# A nanobody against a mycobacterial DUF6527 family protein

The target is a DUF6527 family protein from Mycobacteriaceae, possibly a single domain of it.

Target sequence: MAAEVLADLSAGYDRLVDHGEGIETAWYPDGSVGVRHTCDRGEKRGTIICAPRLVLDEPGGHTIVNREPVTISPSVGCFDCGLHGFIQNGRWEPC

Starting nanobody sequence: QVKLEESGGGLVQAGRSLRLSCAASEHISSLNAMGWFRQAPGKERESVAVIFISDGIISYADSVKGRFTISRDNAKKTLYLQMNSLKPEDTAVYYCAAKSGSRSGFKSWGQGTQVTVSS

Nothing here was tested at the bench: the structures, and every effect on binding, are a model's predictions. Residues are numbered sequentially along each chain.

## The CDR2 tip and the CDR3 aromatic

The first mutant carries the swaps S54->P in CDR2 and F106->Y in CDR3. It scores below the baseline, the best design so far, which therefore stays as it is. In the baseline, binder S54 only grazes the target's H84 and C95, while binder F106 lies against the target's C81 and G82. The model finds no trustworthy placement for the mutant, so its contacts cannot explain the result. One possibility is that the hydroxyl of Y106 is unwelcome where a purely nonpolar ring sat, but the swaps are not separated.

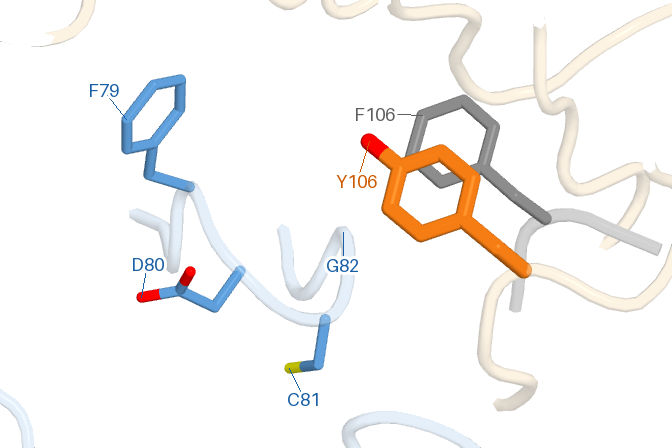
Close-up of F106->Y, with the old side chain gray, the new one orange and the target's F79, D80, C81 and G82 in blue. Dashes in these pictures mark polar contacts in a single prediction; the text counts only contacts that most of the models share.

## CDR2 against F79

The next mutant has a single swap, S59->I, late in CDR2. The calculation favors it strongly, and it becomes the new baseline. S59 already rests on the target's F79; I59 covers F79 and also reaches the target's G77. The gain comes despite losses in CDR3, where K99 gives up its hydrogen bond to the backbone of the target's G82 and S102 leaves the target's P94 and C95. The likely reason is that a larger, greasy side chain suits the aromatic F79 better than a small polar one.

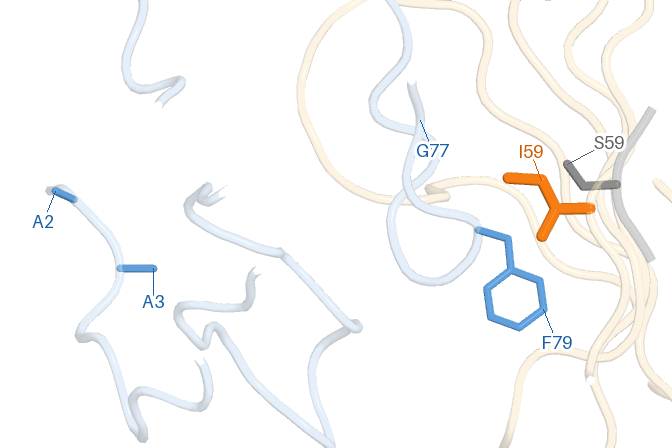
Close-up of S59->I beside the target's A2, A3, G77 and F79.

## The CDR2 tip and CDR3 near C95

S54->W in CDR2 is combined with S104->K and G105->V in CDR3, and this mutant scores far below the baseline, which is kept. Before the change, S54 grazes the target's H84 and C95, S104 grazes the target's D40 and C81, and G105 shares a backbone-to-backbone hydrogen bond with C81. Afterwards the predicted complex is too uncertain to read. Added bulk at all of these positions may be hard to fit, though no swap can be singled out.

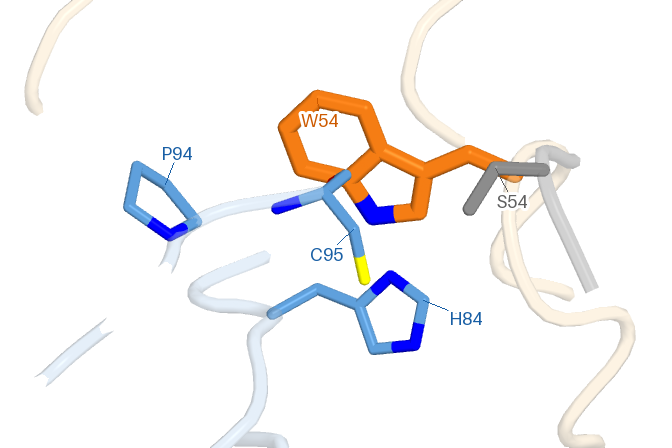
Close-up of S54->W, laid onto the earlier design's pose, with the target's H84, P94 and C95.

From the same baseline, another mutant joins S54->L and I57->A in CDR2 to S102->V in CDR3. It scores above the baseline and replaces it. L54 still touches the target's C95 only lightly, and A57 makes faint contact with the target's S75 and H84, where I57 had brushed S75 alone. The clearer change is in CDR3: S102 had no lasting contact, whereas V102 settles on P94 and C95, and K99 recovers its hydrogen bond to the backbone of G82. A nonpolar side chain plausibly suits P94, but the three swaps share the credit.

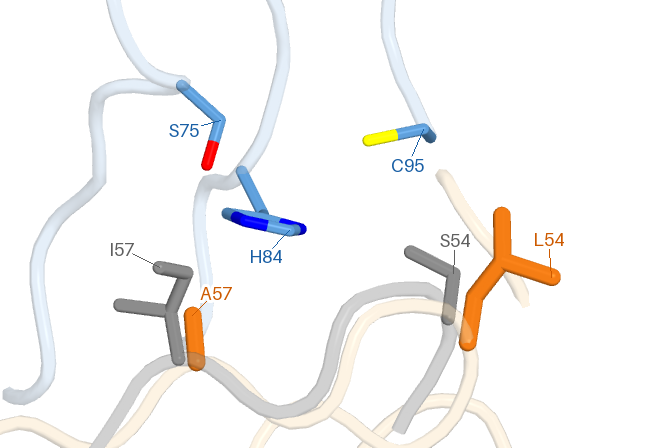
Close-up of I57->A and S54->L with the target's S75, H84 and C95.

In the new baseline, G56->D and A57->L change neighboring CDR2 positions. The pair is favored by the calculation and is carried forward. Neither G56 nor D56 holds a steady contact with the target. L57, by contrast, packs against the target's V76, where A57 had only grazed S75 and H84, and the nearby I59 now covers G77 and C78 as well as F79. The longer aliphatic side chain probably gives V76 a better partner, although D56 was never tried without it.

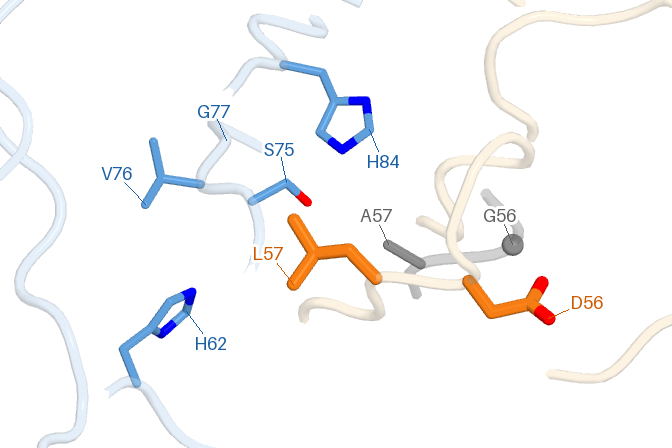
Close-up of A57->L and G56->D with the target's H62, S75, V76, G77 and H84.

## V50 and F52 in CDR2

V50->R and F52->Y arrive together, and the result is a mutant far below the baseline in predicted binding; the baseline holds. V50 sits on the target's F79, and F52 covers the target's G82, L83 and H84. With both changed, the model no longer commits to a binding pose. Placing a charged arginine in a nonpolar contact is the more obvious strain, but the added hydroxyl of Y52 could also contribute.

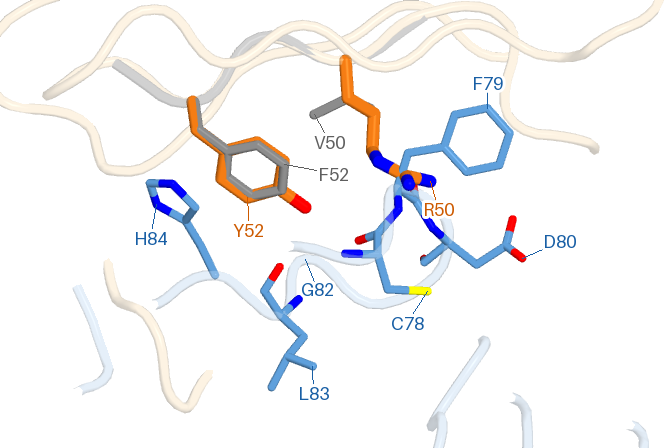
Close-up of F52->Y and V50->R, laid onto the earlier design's pose, with the target's C78, F79, D80, G82, L83 and H84.

V50->P, F52->S and L57->F make up the next mutant, which the calculation strongly disfavors, so it is set aside. The baseline contacts at stake are V50 on F79, F52 on G82, L83 and H84, and L57 on V76. None can be traced reliably in the mutant. S52 is small and polar, so it cannot replace the broad nonpolar surface of F52; how much P50 and F57 add is unknown.

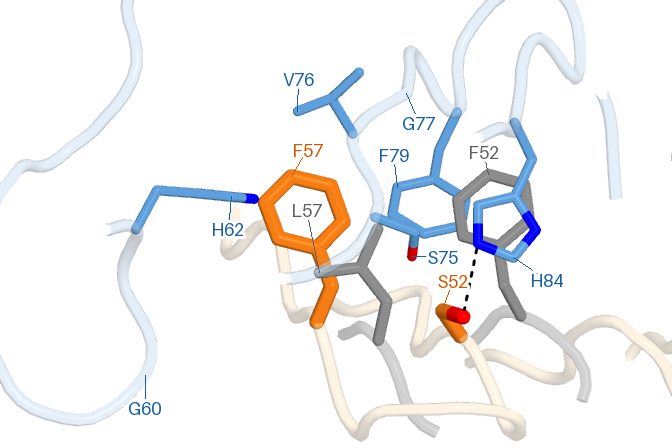
Close-up of L57->F and F52->S with the target's G60, H62, S75, V76, G77, F79 and H84.

With V50->Y and L54->V, the score again drops far below the baseline, which remains in place. V50 contacts F79, and L54 by now packs on C95. The mutant has no dependable pose to compare. Since L54->V is a mild change between aliphatic residues, the bulk of Y50 is the likelier problem, but this is not isolated.

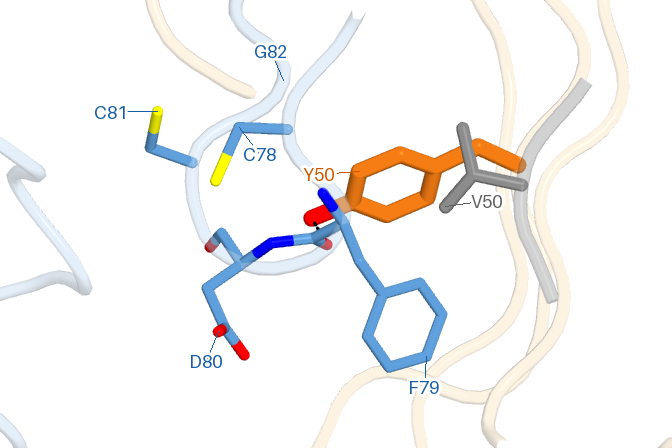
Close-up of V50->Y with the target's C78, F79, D80, C81 and G82.

F52->R is then paired with L57->I. This mutant too scores far below the baseline and is dropped. F52 had covered G82, L83 and H84, and L57 had packed on V76; the prediction for the new complex is too unsure to show what replaces them. A positive charge in place of a nonpolar ring is a plausible cause, as L57->I keeps a similar size and character.

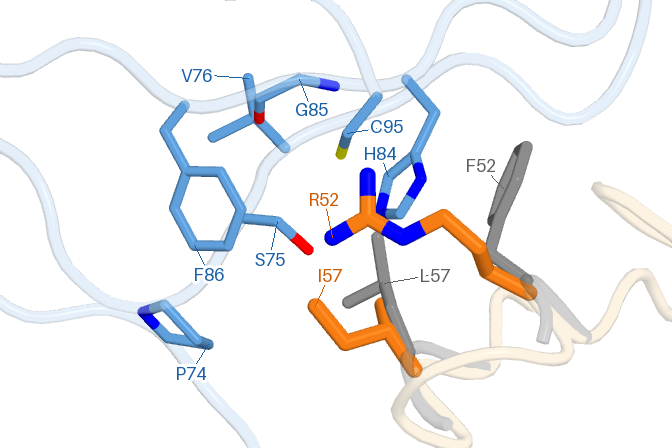
Close-up of F52->R and L57->I, laid onto the earlier design's pose, with the target's P74, S75, V76, H84, G85, F86 and C95.

## CDR1, the CDR2 edge and CDR3

N32->H in CDR1, L57->S in CDR2 and R103->S in CDR3 form one mutant, and it is strongly disfavored by the calculation. The baseline stands. N32 had hydrogen-bonded to the backbone of C95, but H32 only grazes that residue. S57 trades the packing on V76 for a hydrogen bond to H84, and S103 loses the salt bridge that R103 made with the target's E21. Elsewhere, D55 loses its hydrogen bond to H84, K99 its bond to the backbone of G82, and V102 its packing on P94. Serine carries no charge to pair with E21, which probably hurts, but the damage cannot be divided among the swaps.

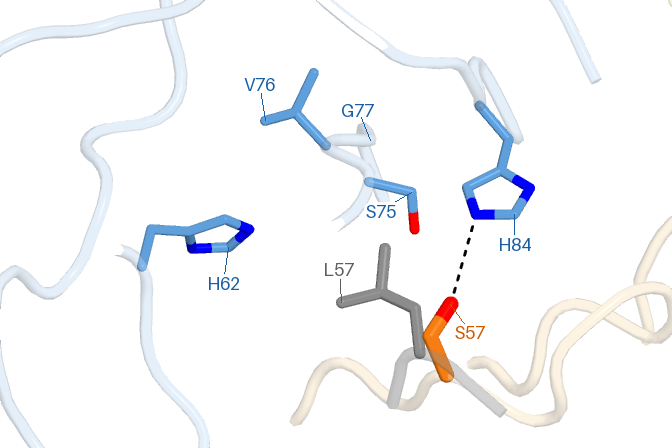
Close-up of L57->S with the target's H62, S75, V76, G77 and H84.

Exchanging one aliphatic residue for another at both sites, L57->V and I59->L give a mutant that scores below the baseline, though not drastically. It is not carried forward. V57 moves from V76 to the target's P74, while L59 keeps the contacts of I59 with G77, C78 and F79. The smaller valine may cover V76 less well, which would fit the shift.

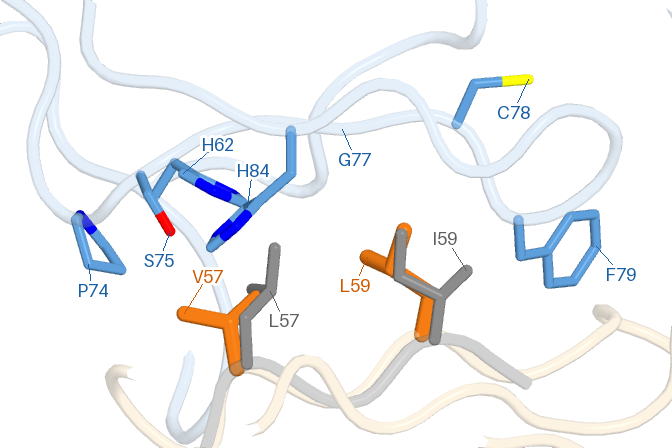
Close-up of I59->L and L57->V with the target's H62, P74, S75, G77, C78, F79 and H84.

V102->S and G105->S, both in CDR3, also leave the mutant below the baseline, and the baseline is retained. S102 still packs on C95 but no longer on P94, and position 105 grazes C81 before and after. The loss of nonpolar surface at 102 is the more visible difference, and a reasonable explanation.

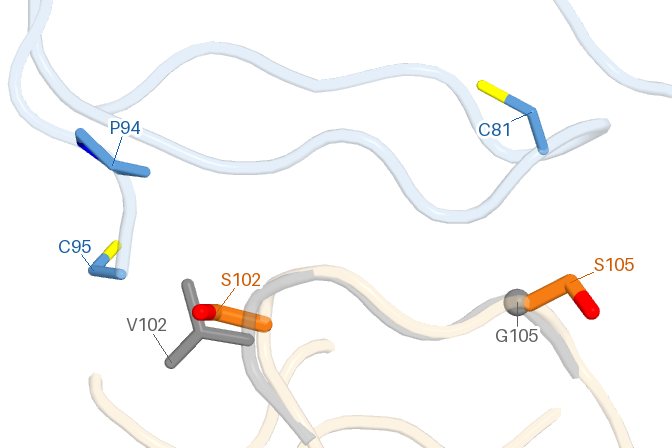
Close-up of V102->S and G105->S with the target's C81, P94 and C95.

## The CDR2 face over H84

F52->L is made alone. Its score falls far below the baseline, so F52 stays. The phenylalanine covers G82, L83 and H84, and with leucine the model cannot place the complex with confidence. Because leucine is also nonpolar, greasiness alone seems not to be enough here; the flat aromatic ring itself appears to matter.

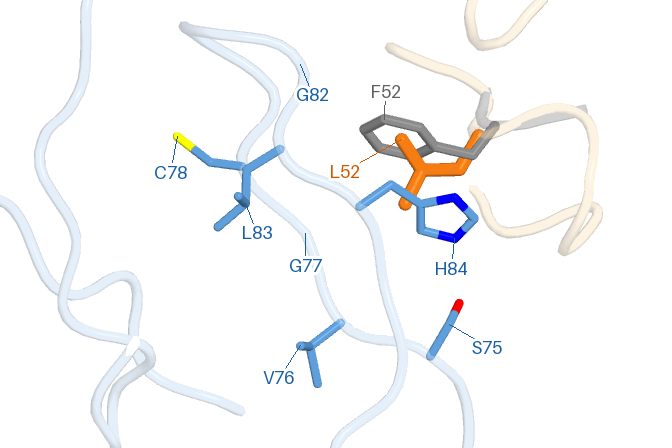
Close-up of F52->L, laid onto the earlier design's pose, with the target's S75, V76, G77, C78, G82, L83 and H84.

L57->R and I59->S together are heavily disfavored by the calculation, leaving the baseline unchanged. L57 had packed on V76, and I59 on G77, C78 and F79. No reliable contacts emerge for R57 or S59. Both swaps put polar or charged groups where the target offers mostly nonpolar surface, a likely mismatch.

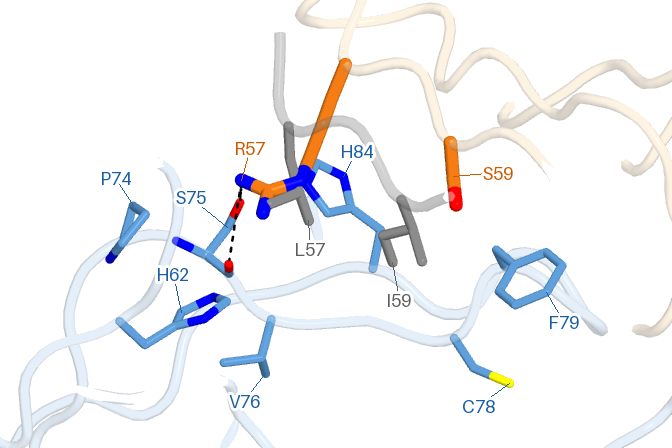
Close-up of L57->R and I59->S with the target's H62, P74, S75, V76, C78, F79 and H84.

L54->S, D55->N and I59->N also produce a mutant far below the baseline, which is kept. S54 has no lasting contact where L54 met C95. N55 only grazes S75 and H84, to which D55 had hydrogen-bonded, and N59 keeps F79 but loses G77 and C78. S47 loses its hydrogen bond to the backbone of F79, F52 its hold on L83, and L57 its packing on V76. Binder K107 gains a salt bridge with the target's D40, evidently too little to compensate. The loss of nonpolar surface at 54 and 59 is one plausible cause.

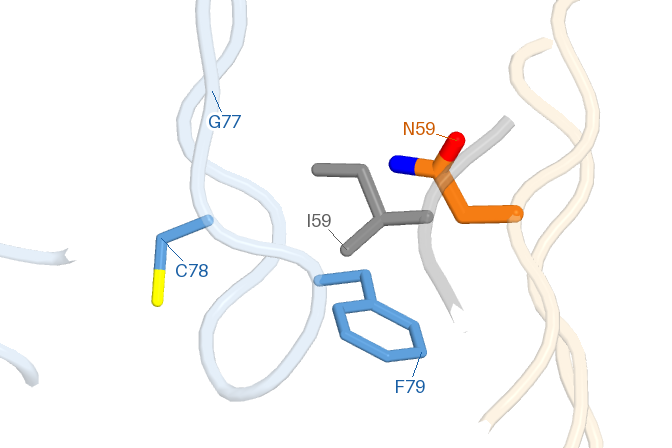
Close-up of I59->N with the target's G77, C78 and F79.

D55->Y, on its own, scores far below the baseline and is not adopted. D55 hydrogen-bonds to S75 and H84; Y55 instead packs on H84, F86 and C95. Around it, L54 leaves C95, L57 leaves V76 and I59 leaves C78. The bulky ring probably crowds out its neighbors, so its own new contacts come at their expense.

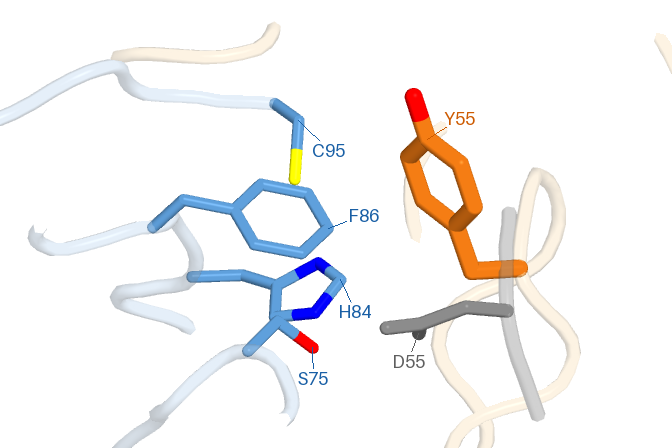
Close-up of D55->Y with the target's S75, H84, F86 and C95.

The best design overall is the mutant that brought in D56 and L57, and it is predicted to bind far better than the starting nanobody. It differs from the start by S54->L, G56->D, I57->L, S59->I and S102->V.

Best design sequence: QVKLEESGGGLVQAGRSLRLSCAASEHISSLNAMGWFRQAPGKERESVAVIFILDDLIIYADSVKGRFTISRDNAKKTLYLQMNSLKPEDTAVYYCAAKSGVRSGFKSWGQGTQVTVSS

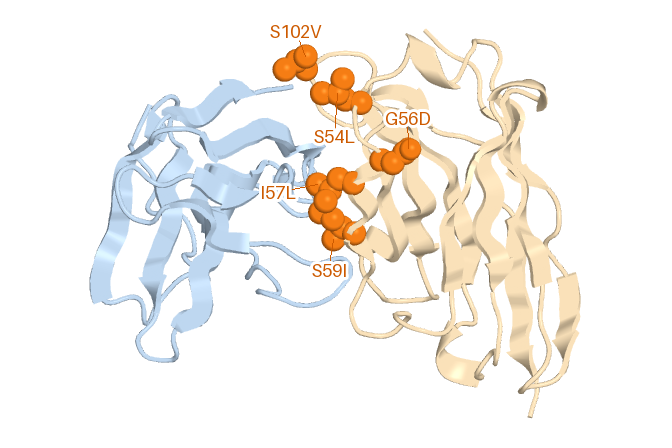
The whole final complex, with the target pale blue, the binder pale orange and the side chains that differ from the start shown as orange spheres.

## What this target wants from a binder

The predictions favor a nonpolar CDR2 surface laid over the target's V76 to F79 and G82 to H84. Position 59 wants a sizable aliphatic residue: isoleucine for serine is a large predicted gain on its own. Position 52 wants phenylalanine, since even leucine alone is costly. Valine is the safest choice at 50, though every replacement there came with another swap. Leucine at 57 is the best supported residue for V76, with the same reservation.

Among these greasy contacts, D55 should stay to hydrogen-bond with S75 and H84; tyrosine there fails alone, and asparagine fails in company. In CDR3, a nonpolar residue at 102 suits P94 and C95, and K99 and F106 are worth keeping beside G82. R103, facing E21, and N32, at the backbone of C95, also look worth keeping, but they were changed only together. What the predictions advise against is charge or small polar groups in the nonpolar CDR2 contacts, and bulk at position 55.